Substitutions in a nanobody designed against Methylacidiphilum RlpA

The target is RlpA from Methylacidiphilum, a probable endolytic peptidoglycan transglycosylase. The site where the nanobody sits is made mostly of loops, with some strand and helix, and it mixes aromatic side chains with charged ones. All structures here are computer models, and each effect on binding is a prediction drawn from them, not a measurement.

Target sequence: MLGGKTSFREELTMFFFYLLFALFPFSYPKKGGTLSPIGMKQRGFASWYAETGHLGKRFVKEHRFTAAHRTLPFGTYVEVQNLKNQKKVLVCIDDRGPFVRGRIIDLSKPAAEKLQMVDAGIVPVELKVVKYSSY

Starting nanobody: QVQLVESGGGLVQAGGTLKLSCAASGSISGITTMAWYRQAPGKQRELVASISFDGSTIYADSVKGRFTISKDNAENTLYLRMNSLKPEDTAVYYCKAAQYLGDRRYNYWGQGTQVTVSS

The predicted pose of the binder on its target:
Amino acid sequence: MLGGKTSFREELTMFFFYLLFALFPFSYPKKGGTLSPIGMKQRGFASWYAETGHLGKRFVKEHRFTAAHRTLPFGTYVEVQNLKNQKKVLVCIDDRGPFVRGRIIDLSKPAAEKLQMVDAGIVPVELKVVKYSSY
Amino acid sequence: QVQLVESGGGLVQAGGTLKLSCAASGSISGITTMAWYRQAPGKQRELVASISFDGSTIYADSVKGRFTISKDNAENTLYLRMNSLKPEDTAVYYCKAAQYLGDRRYNYWGQGTQVTVSS
């Protein structure tokens, strides 16, 4: 593993390594539940998730633009830009993850369709925190 | 494939208590978060509570202090203990599990269990 594998969050330099994420170099969430500043940006990779089980088809047809993020509070709205094609979509954080190295956000299928990234599966993105709403 | 089966719903008077269960079975390796959602007639589905594999929990403001989410990892069963129930808690409650298989993430949903709180 390249360096940084030992970084997690505990004090300032801690880590959240059980997520297998190096401490590179953005902020660690120090005060869990604390909002990031409006306009904060983060770059990394995005993927998308399938909705399955009894309600899966219904939930995809609801066309909700949602996403999973490791630390942003639920109810945070984030603009996601696909860096390959410059397409953008606004999503609401409603779950935790991804727990895969290098990935910073997993998008609902409708959001991934808006970014034209479903066939590619994984694309480089930039996130920007736009606003919050309560859950 | 993951299968989720909810149980424990029913009719209860306001102020009462219910405990919902969601048994997860099948290929359950890689489940990282589980959650309860609810949907009342004519309303959008909303998060009630979520629990991550590290034990951290998140609650909707409307249920904080009244509801408790927990998970029995040995039985792979998610619970929601609902105290001080109100008529506005009436809804179908759905269990959700997020699973990572390699690079892919799948969200699984159960069929739901009805909770009805009478005044």

Residues are numbered sequentially along each chain, not by an antibody scheme. Each trial makes one substitution in the working design, the best nanobody so far, and is judged against it.

Trial 1 makes I58Y in the nanobody's CDR2, where isoleucine rests against target F74. Predicted affinity is higher, and I58Y enters the working design. The tyrosine keeps the contact with F74 and also reaches target Y135, although a backbone hydrogen bond between binder R105 and target A50 disappears. The larger ring probably helps by spanning both aromatic neighbors.

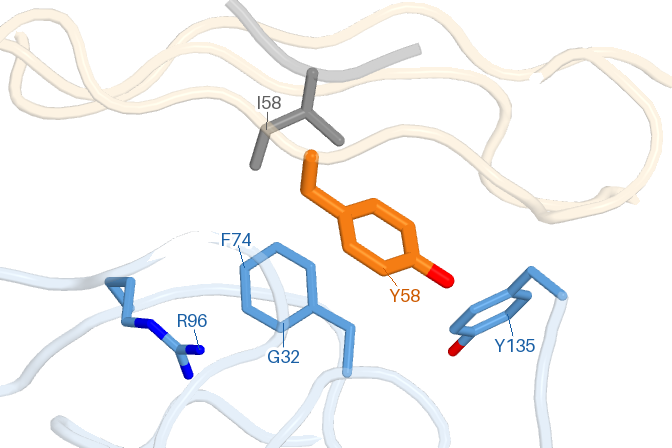
I58Y is shown with the old side chain in gray, the new one in orange, and target residues including F74 and Y135 in blue. In every panel, a dashed line is a polar contact in that particular model; the text goes by what most predictions agree on, which may be fewer bonds.

Trial 2 moves to CDR3 with Y100W. The tyrosine lies against target P98 and F99 and forms a hydrogen bond with target D106. The calculation disfavors the substitution. Tryptophan packs along target G97, P98, F99 and D106 and bonds to the backbone of R96, but the hydrogen bond to D106 is gone. The nanobody also shifts, gaining some contacts elsewhere while binder R45 loses its salt bridge to target E62. A bulkier ring seems to fit only at a cost to the surrounding interface.

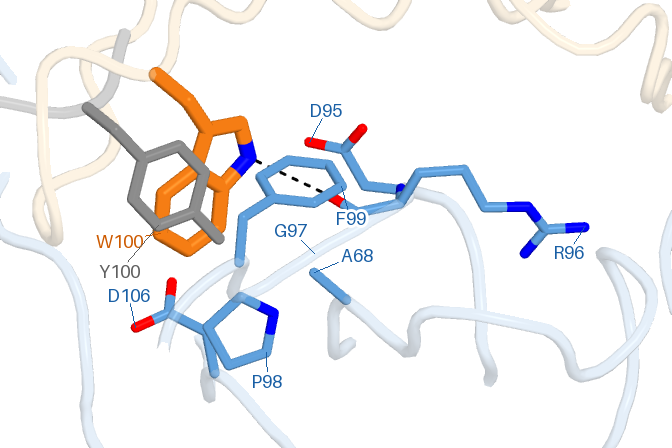
Y100W is shown with target R96, G97, P98, F99 and D106.

In trial 3, Y100R replaces the same tyrosine, with its ring packing and its bond to target D106, by a flexible, positively charged side chain. Predicted affinity is much lower. Arginine forms no salt bridge with D106 and only grazes target V100. The pose moves, and binder T32 parts from target F99. A nearby opposite charge is apparently not enough to make up for the tyrosine's fit.

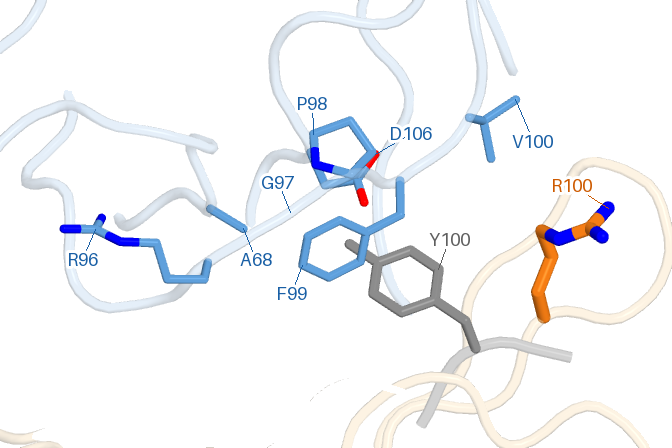
Y100R is shown with target P98, F99, V100 and D106.

Trial 4 tests S29N in CDR1, at a serine with no consistent contact with the target. Predicted affinity is essentially unchanged, so the serine stays. Asparagine finds no lasting partner either, which probably explains why exchanging these small polar residues matters little.

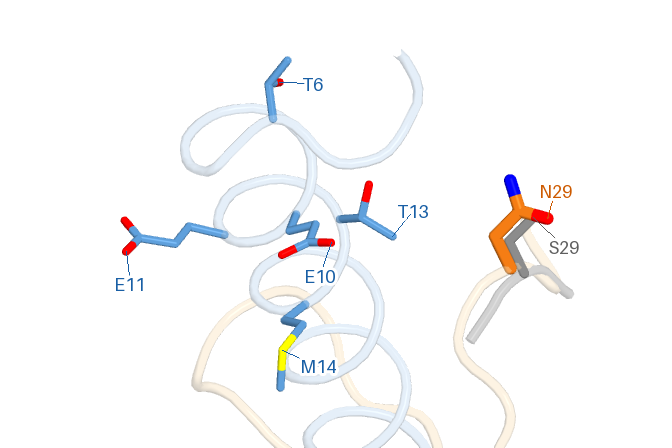
S29N is shown with target E10, E11, T13 and M14.

Trial 5, Y100F, removes the hydroxyl from the CDR3 tyrosine that bonds to target D106 and lies against P98 and F99. This is strongly disfavored by the calculation. Phenylalanine still packs against P98 and F99 but cannot make the hydrogen bond. The nanobody repositions, and binder L47 and Y108 lose their packing against target F74 and T52, respectively. Tryptophan, arginine and phenylalanine all lack the bond to D106, suggesting that it helps anchor the pose. The working design keeps Y100.

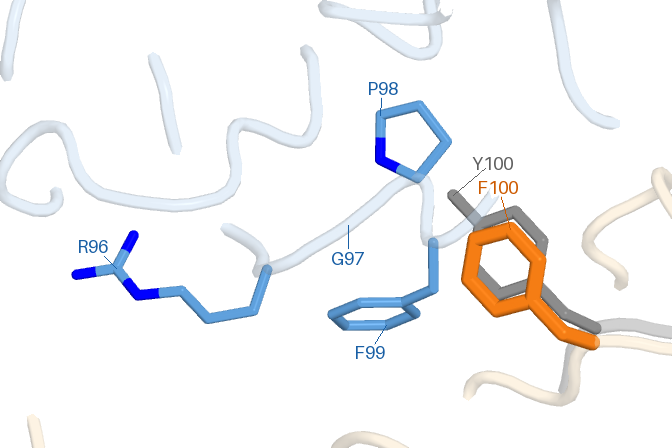
Y100F is shown with target R96, G97, P98 and F99, with the old binder overlaid on the new pose.

With G30L, trial 6 puts a hydrophobic side chain in place of a CDR1 glycine that has no stable target partner. The calculation shows no real preference, and glycine is retained. The backbone bond between binder R105 and target A50 returns, but the leucine itself settles against nothing on the target. Added hydrophobic surface presumably helps only when it can be buried.

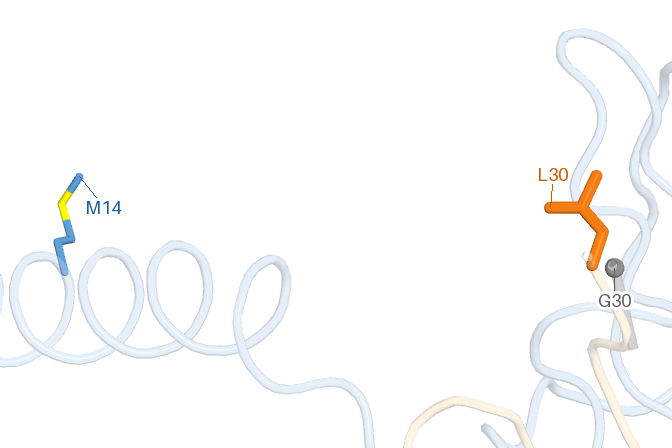
G30L is shown with target M14.

Trial 7 makes D54S, removing a negative charge from a CDR2 position that has no regular contact with the target. Predicted affinity is lower, and the aspartate stays. Serine makes no regular contact either, and binder R105 again regains its backbone bond to target A50. These contacts do not explain the loss.

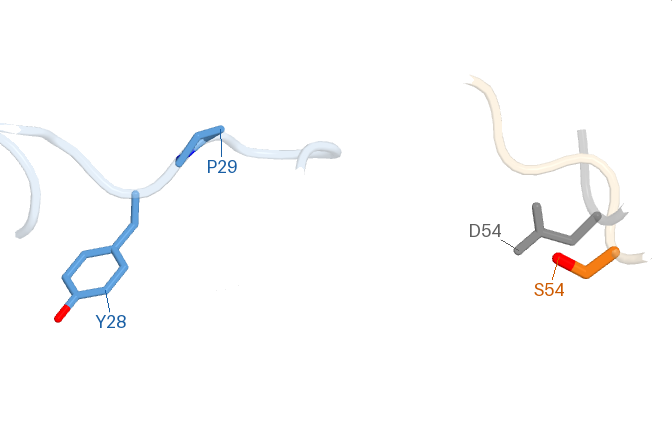
D54S is shown with target Y28 and P29.

Nearby in CDR2, trial 8 introduces S56K at a serine that likewise lacks a steady partner. The result is about the same predicted affinity, and the substitution is set aside. Lysine does not engage the target in any persistent way, so its charge probably stays in solvent.

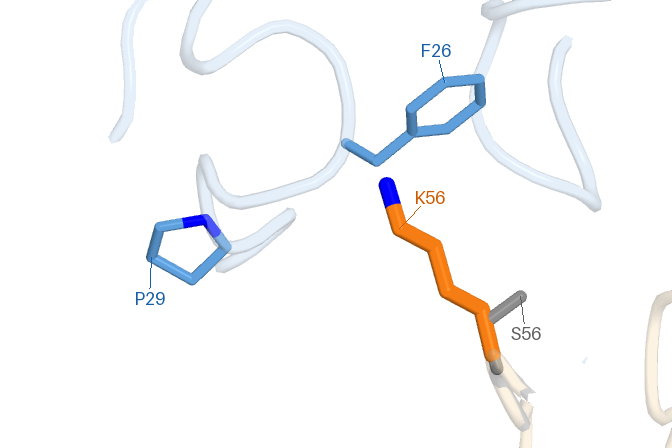
S56K is shown with target F26 and P29.

Trial 9 places a lysine at another CDR2 position with S52K, where the serine just brushes target R96. The calculation neither favors nor disfavors it, leaving the working design as it is. The longer side chain now packs against R96. Both residues are positively charged, so repulsion may cancel whatever the closer packing offers.

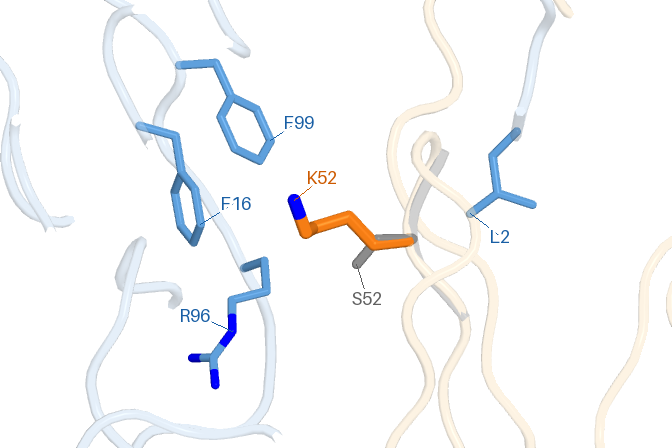
S52K is shown with target R96 and F99, with the old binder overlaid on the new pose.

Trial 10 makes N107G in CDR3. The asparagine packs against target Y49 and E51 and hydrogen-bonds to E51, while its backbone pairs with the backbone of target A50 and T52. Predicted affinity is far lower. Glycine keeps only a glancing touch on E51 and T52, the pose changes, and binder framework residues Y37 and R45 lose contacts too. Glycine can in principle make the same backbone bonds, so its flexibility and missing side chain probably leave this segment poorly held in the pairing conformation.

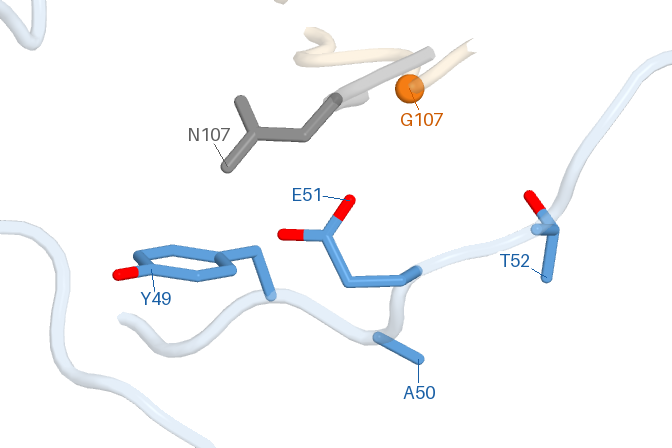
N107G is shown with target Y49, A50, E51 and T52.

In trial 11, N107P puts a rigid ring in place of that asparagine, whose backbone runs alongside target A50 and T52. The calculation disfavors it by a wide margin. Proline packs against target Y49, A50 and E51 and keeps a hydrogen bond to T52, but the backbone-to-backbone pairing is lost. In the shifted pose, binder R105 also gives up contacts with target R96 and D106. Proline has no amide hydrogen to donate, and taken with glycine it suggests that this position must support regular backbone pairing. Binder N107 is kept.

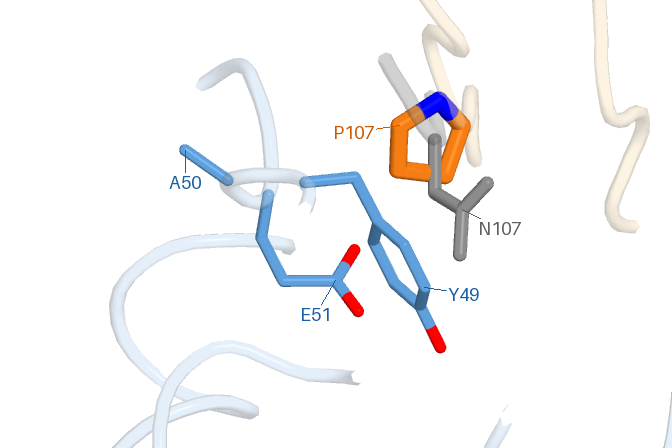
N107P is shown with target Y49, A50 and E51.

Trial 12 tests D103T at a CDR3 aspartate linked to target R103 by a backbone hydrogen bond. Predicted affinity holds about level, and the substitution is not carried forward. Threonine preserves that bond and adds packing against target V100. The aspartate has no salt bridge to give up, which may be why its charge is dispensable, and the extra packing seems to add little.

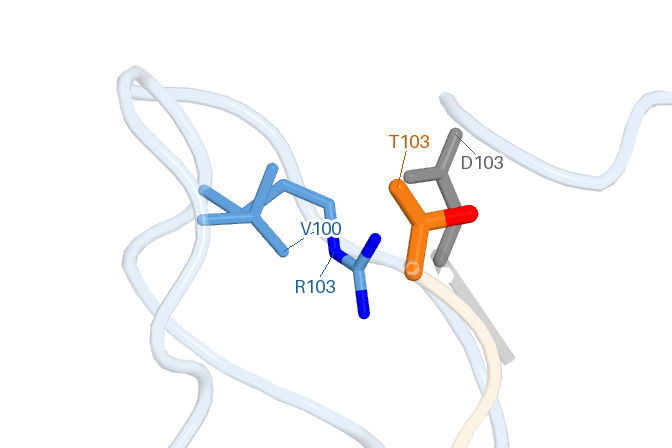
D103T is shown with target V100 and R103.

Trial 13, K96G, removes the side chain of a lysine at the base of CDR3 that forms a salt bridge with target D95. The substitution is disfavored by the calculation, so lysine remains. Glycine has no stable target contact, and binder T33 also loses its hydrogen bond to D95, although binder R105 recovers its backbone bond to target A50. The likely cost is a weaker polar network around D95, perhaps together with a looser loop.

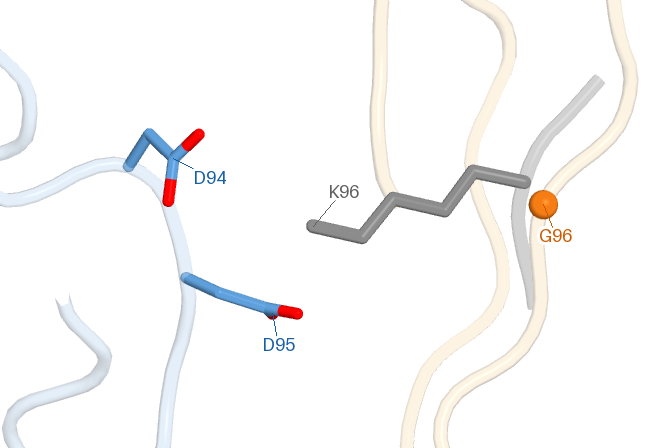
K96G is shown with target D94 and D95.

Trial 14 makes S50N in CDR2, where the serine only skims target F74. The calculation favors the substitution, and S50N joins I58Y in the working design. Asparagine packs against F74 and forms a hydrogen bond with target D95. Its extra length and amide group appear to suit a spot where an aromatic surface borders an acidic side chain.

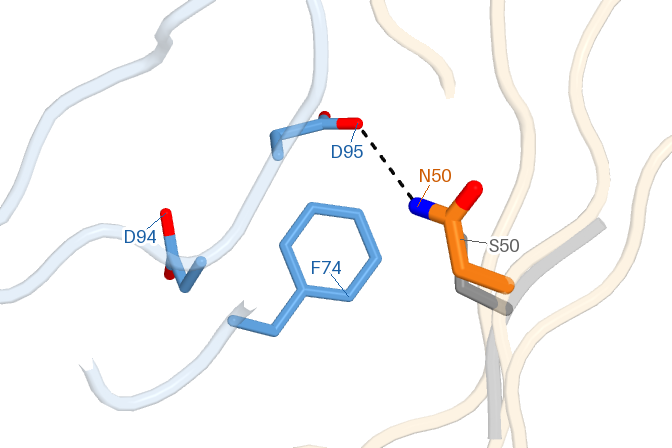
S50N is shown with target F74, D94 and D95.

In CDR1, trial 15 applies T32I to a threonine that leans on target F99. Predicted affinity is about equal to that of the updated working design, which keeps its threonine. Isoleucine contacts both F99 and target R96, and binder Q44 gains a hydrogen bond to target R64, but binder Y100 no longer packs against F99. The gains and the loss may simply balance.

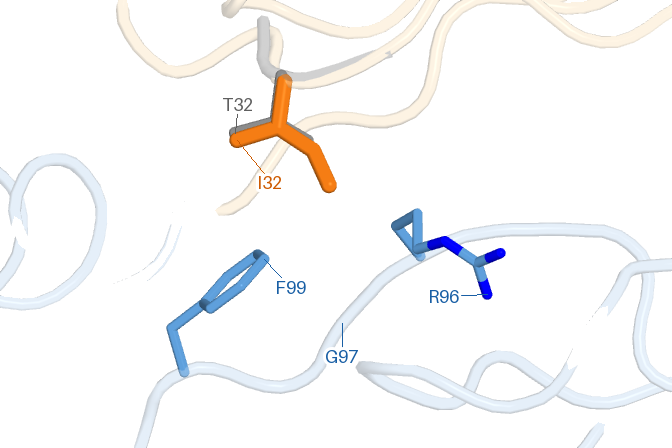
T32I is shown with target R96, G97 and F99, with the old binder overlaid on the new pose.

Trial 16 makes Y108N at the end of CDR3, where the tyrosine rests on target T52. The calculation is roughly indifferent, and tyrosine stays. Asparagine replaces the packing with a hydrogen bond to T52, and binder Q1 gains one to the same residue, while binder N107 loses its packing and hydrogen bond with target E51. This looks like an even trade. It also hints that the backbone pairing of N107 matters more than its contact with E51.

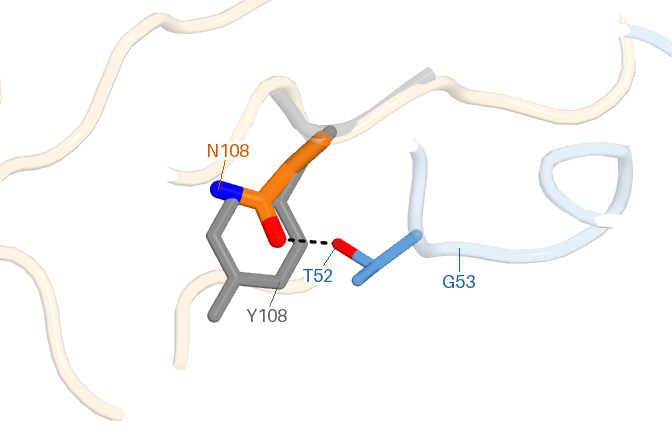
Y108N is shown with target T52 and G53.

The best design overall carries I58Y and S50N, each favored in its own trial. Its predicted affinity is higher than that of the starting nanobody, and its interface is modelled with confidence.

Final nanobody: QVQLVESGGGLVQAGGTLKLSCAASGSISGITTMAWYRQAPGKQRELVANISFDGSTYYADSVKGRFTISKDNAENTLYLRMNSLKPEDTAVYYCKAAQYLGDRRYNYWGQGTQVTVSS

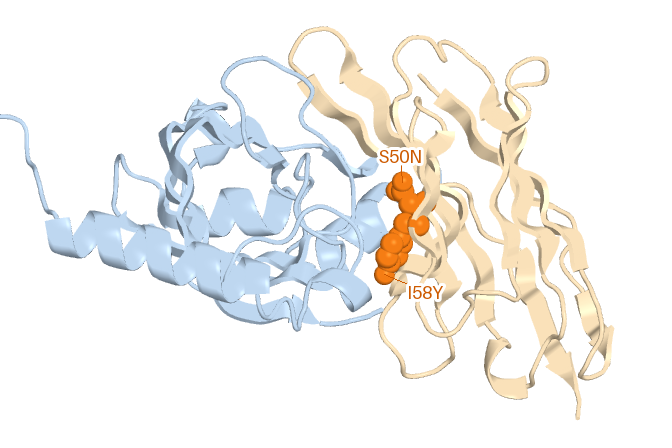
The whole final complex is shown with the target in pale blue, the binder in pale orange, and the side chains from I58Y and S50N as orange spheres.

Against this target, the predictions favor a binder anchored through CDR3. Binder position 100 calls for tyrosine, with its ring against target P98 and F99 and its hydroxyl available to target D106. Position 107 does best, among the residues tried, with asparagine, which pairs with the backbone of target A50 and T52, and position 96 with a lysine facing target D95. Binder R105 and framework residues such as R45, L47 and W109 also line the modelled interface, but their preferences are untested.

The predicted gains lie in CDR2, around target F74: an aromatic side chain at binder position 58 that extends to target Y135, and a small amide at position 50 that reaches target D95. Adding bulk or positive charge where the binder has no steady partner brings no predicted benefit, and extra packing at positions 32, 52 and 103 is not enough by itself. The calculation argues against replacing binder Y100, even with another aromatic, against glycine or proline at position 107, and against stripping the side chain from K96. It also prefers aspartate to serine at binder position 54, for reasons the contacts do not reveal.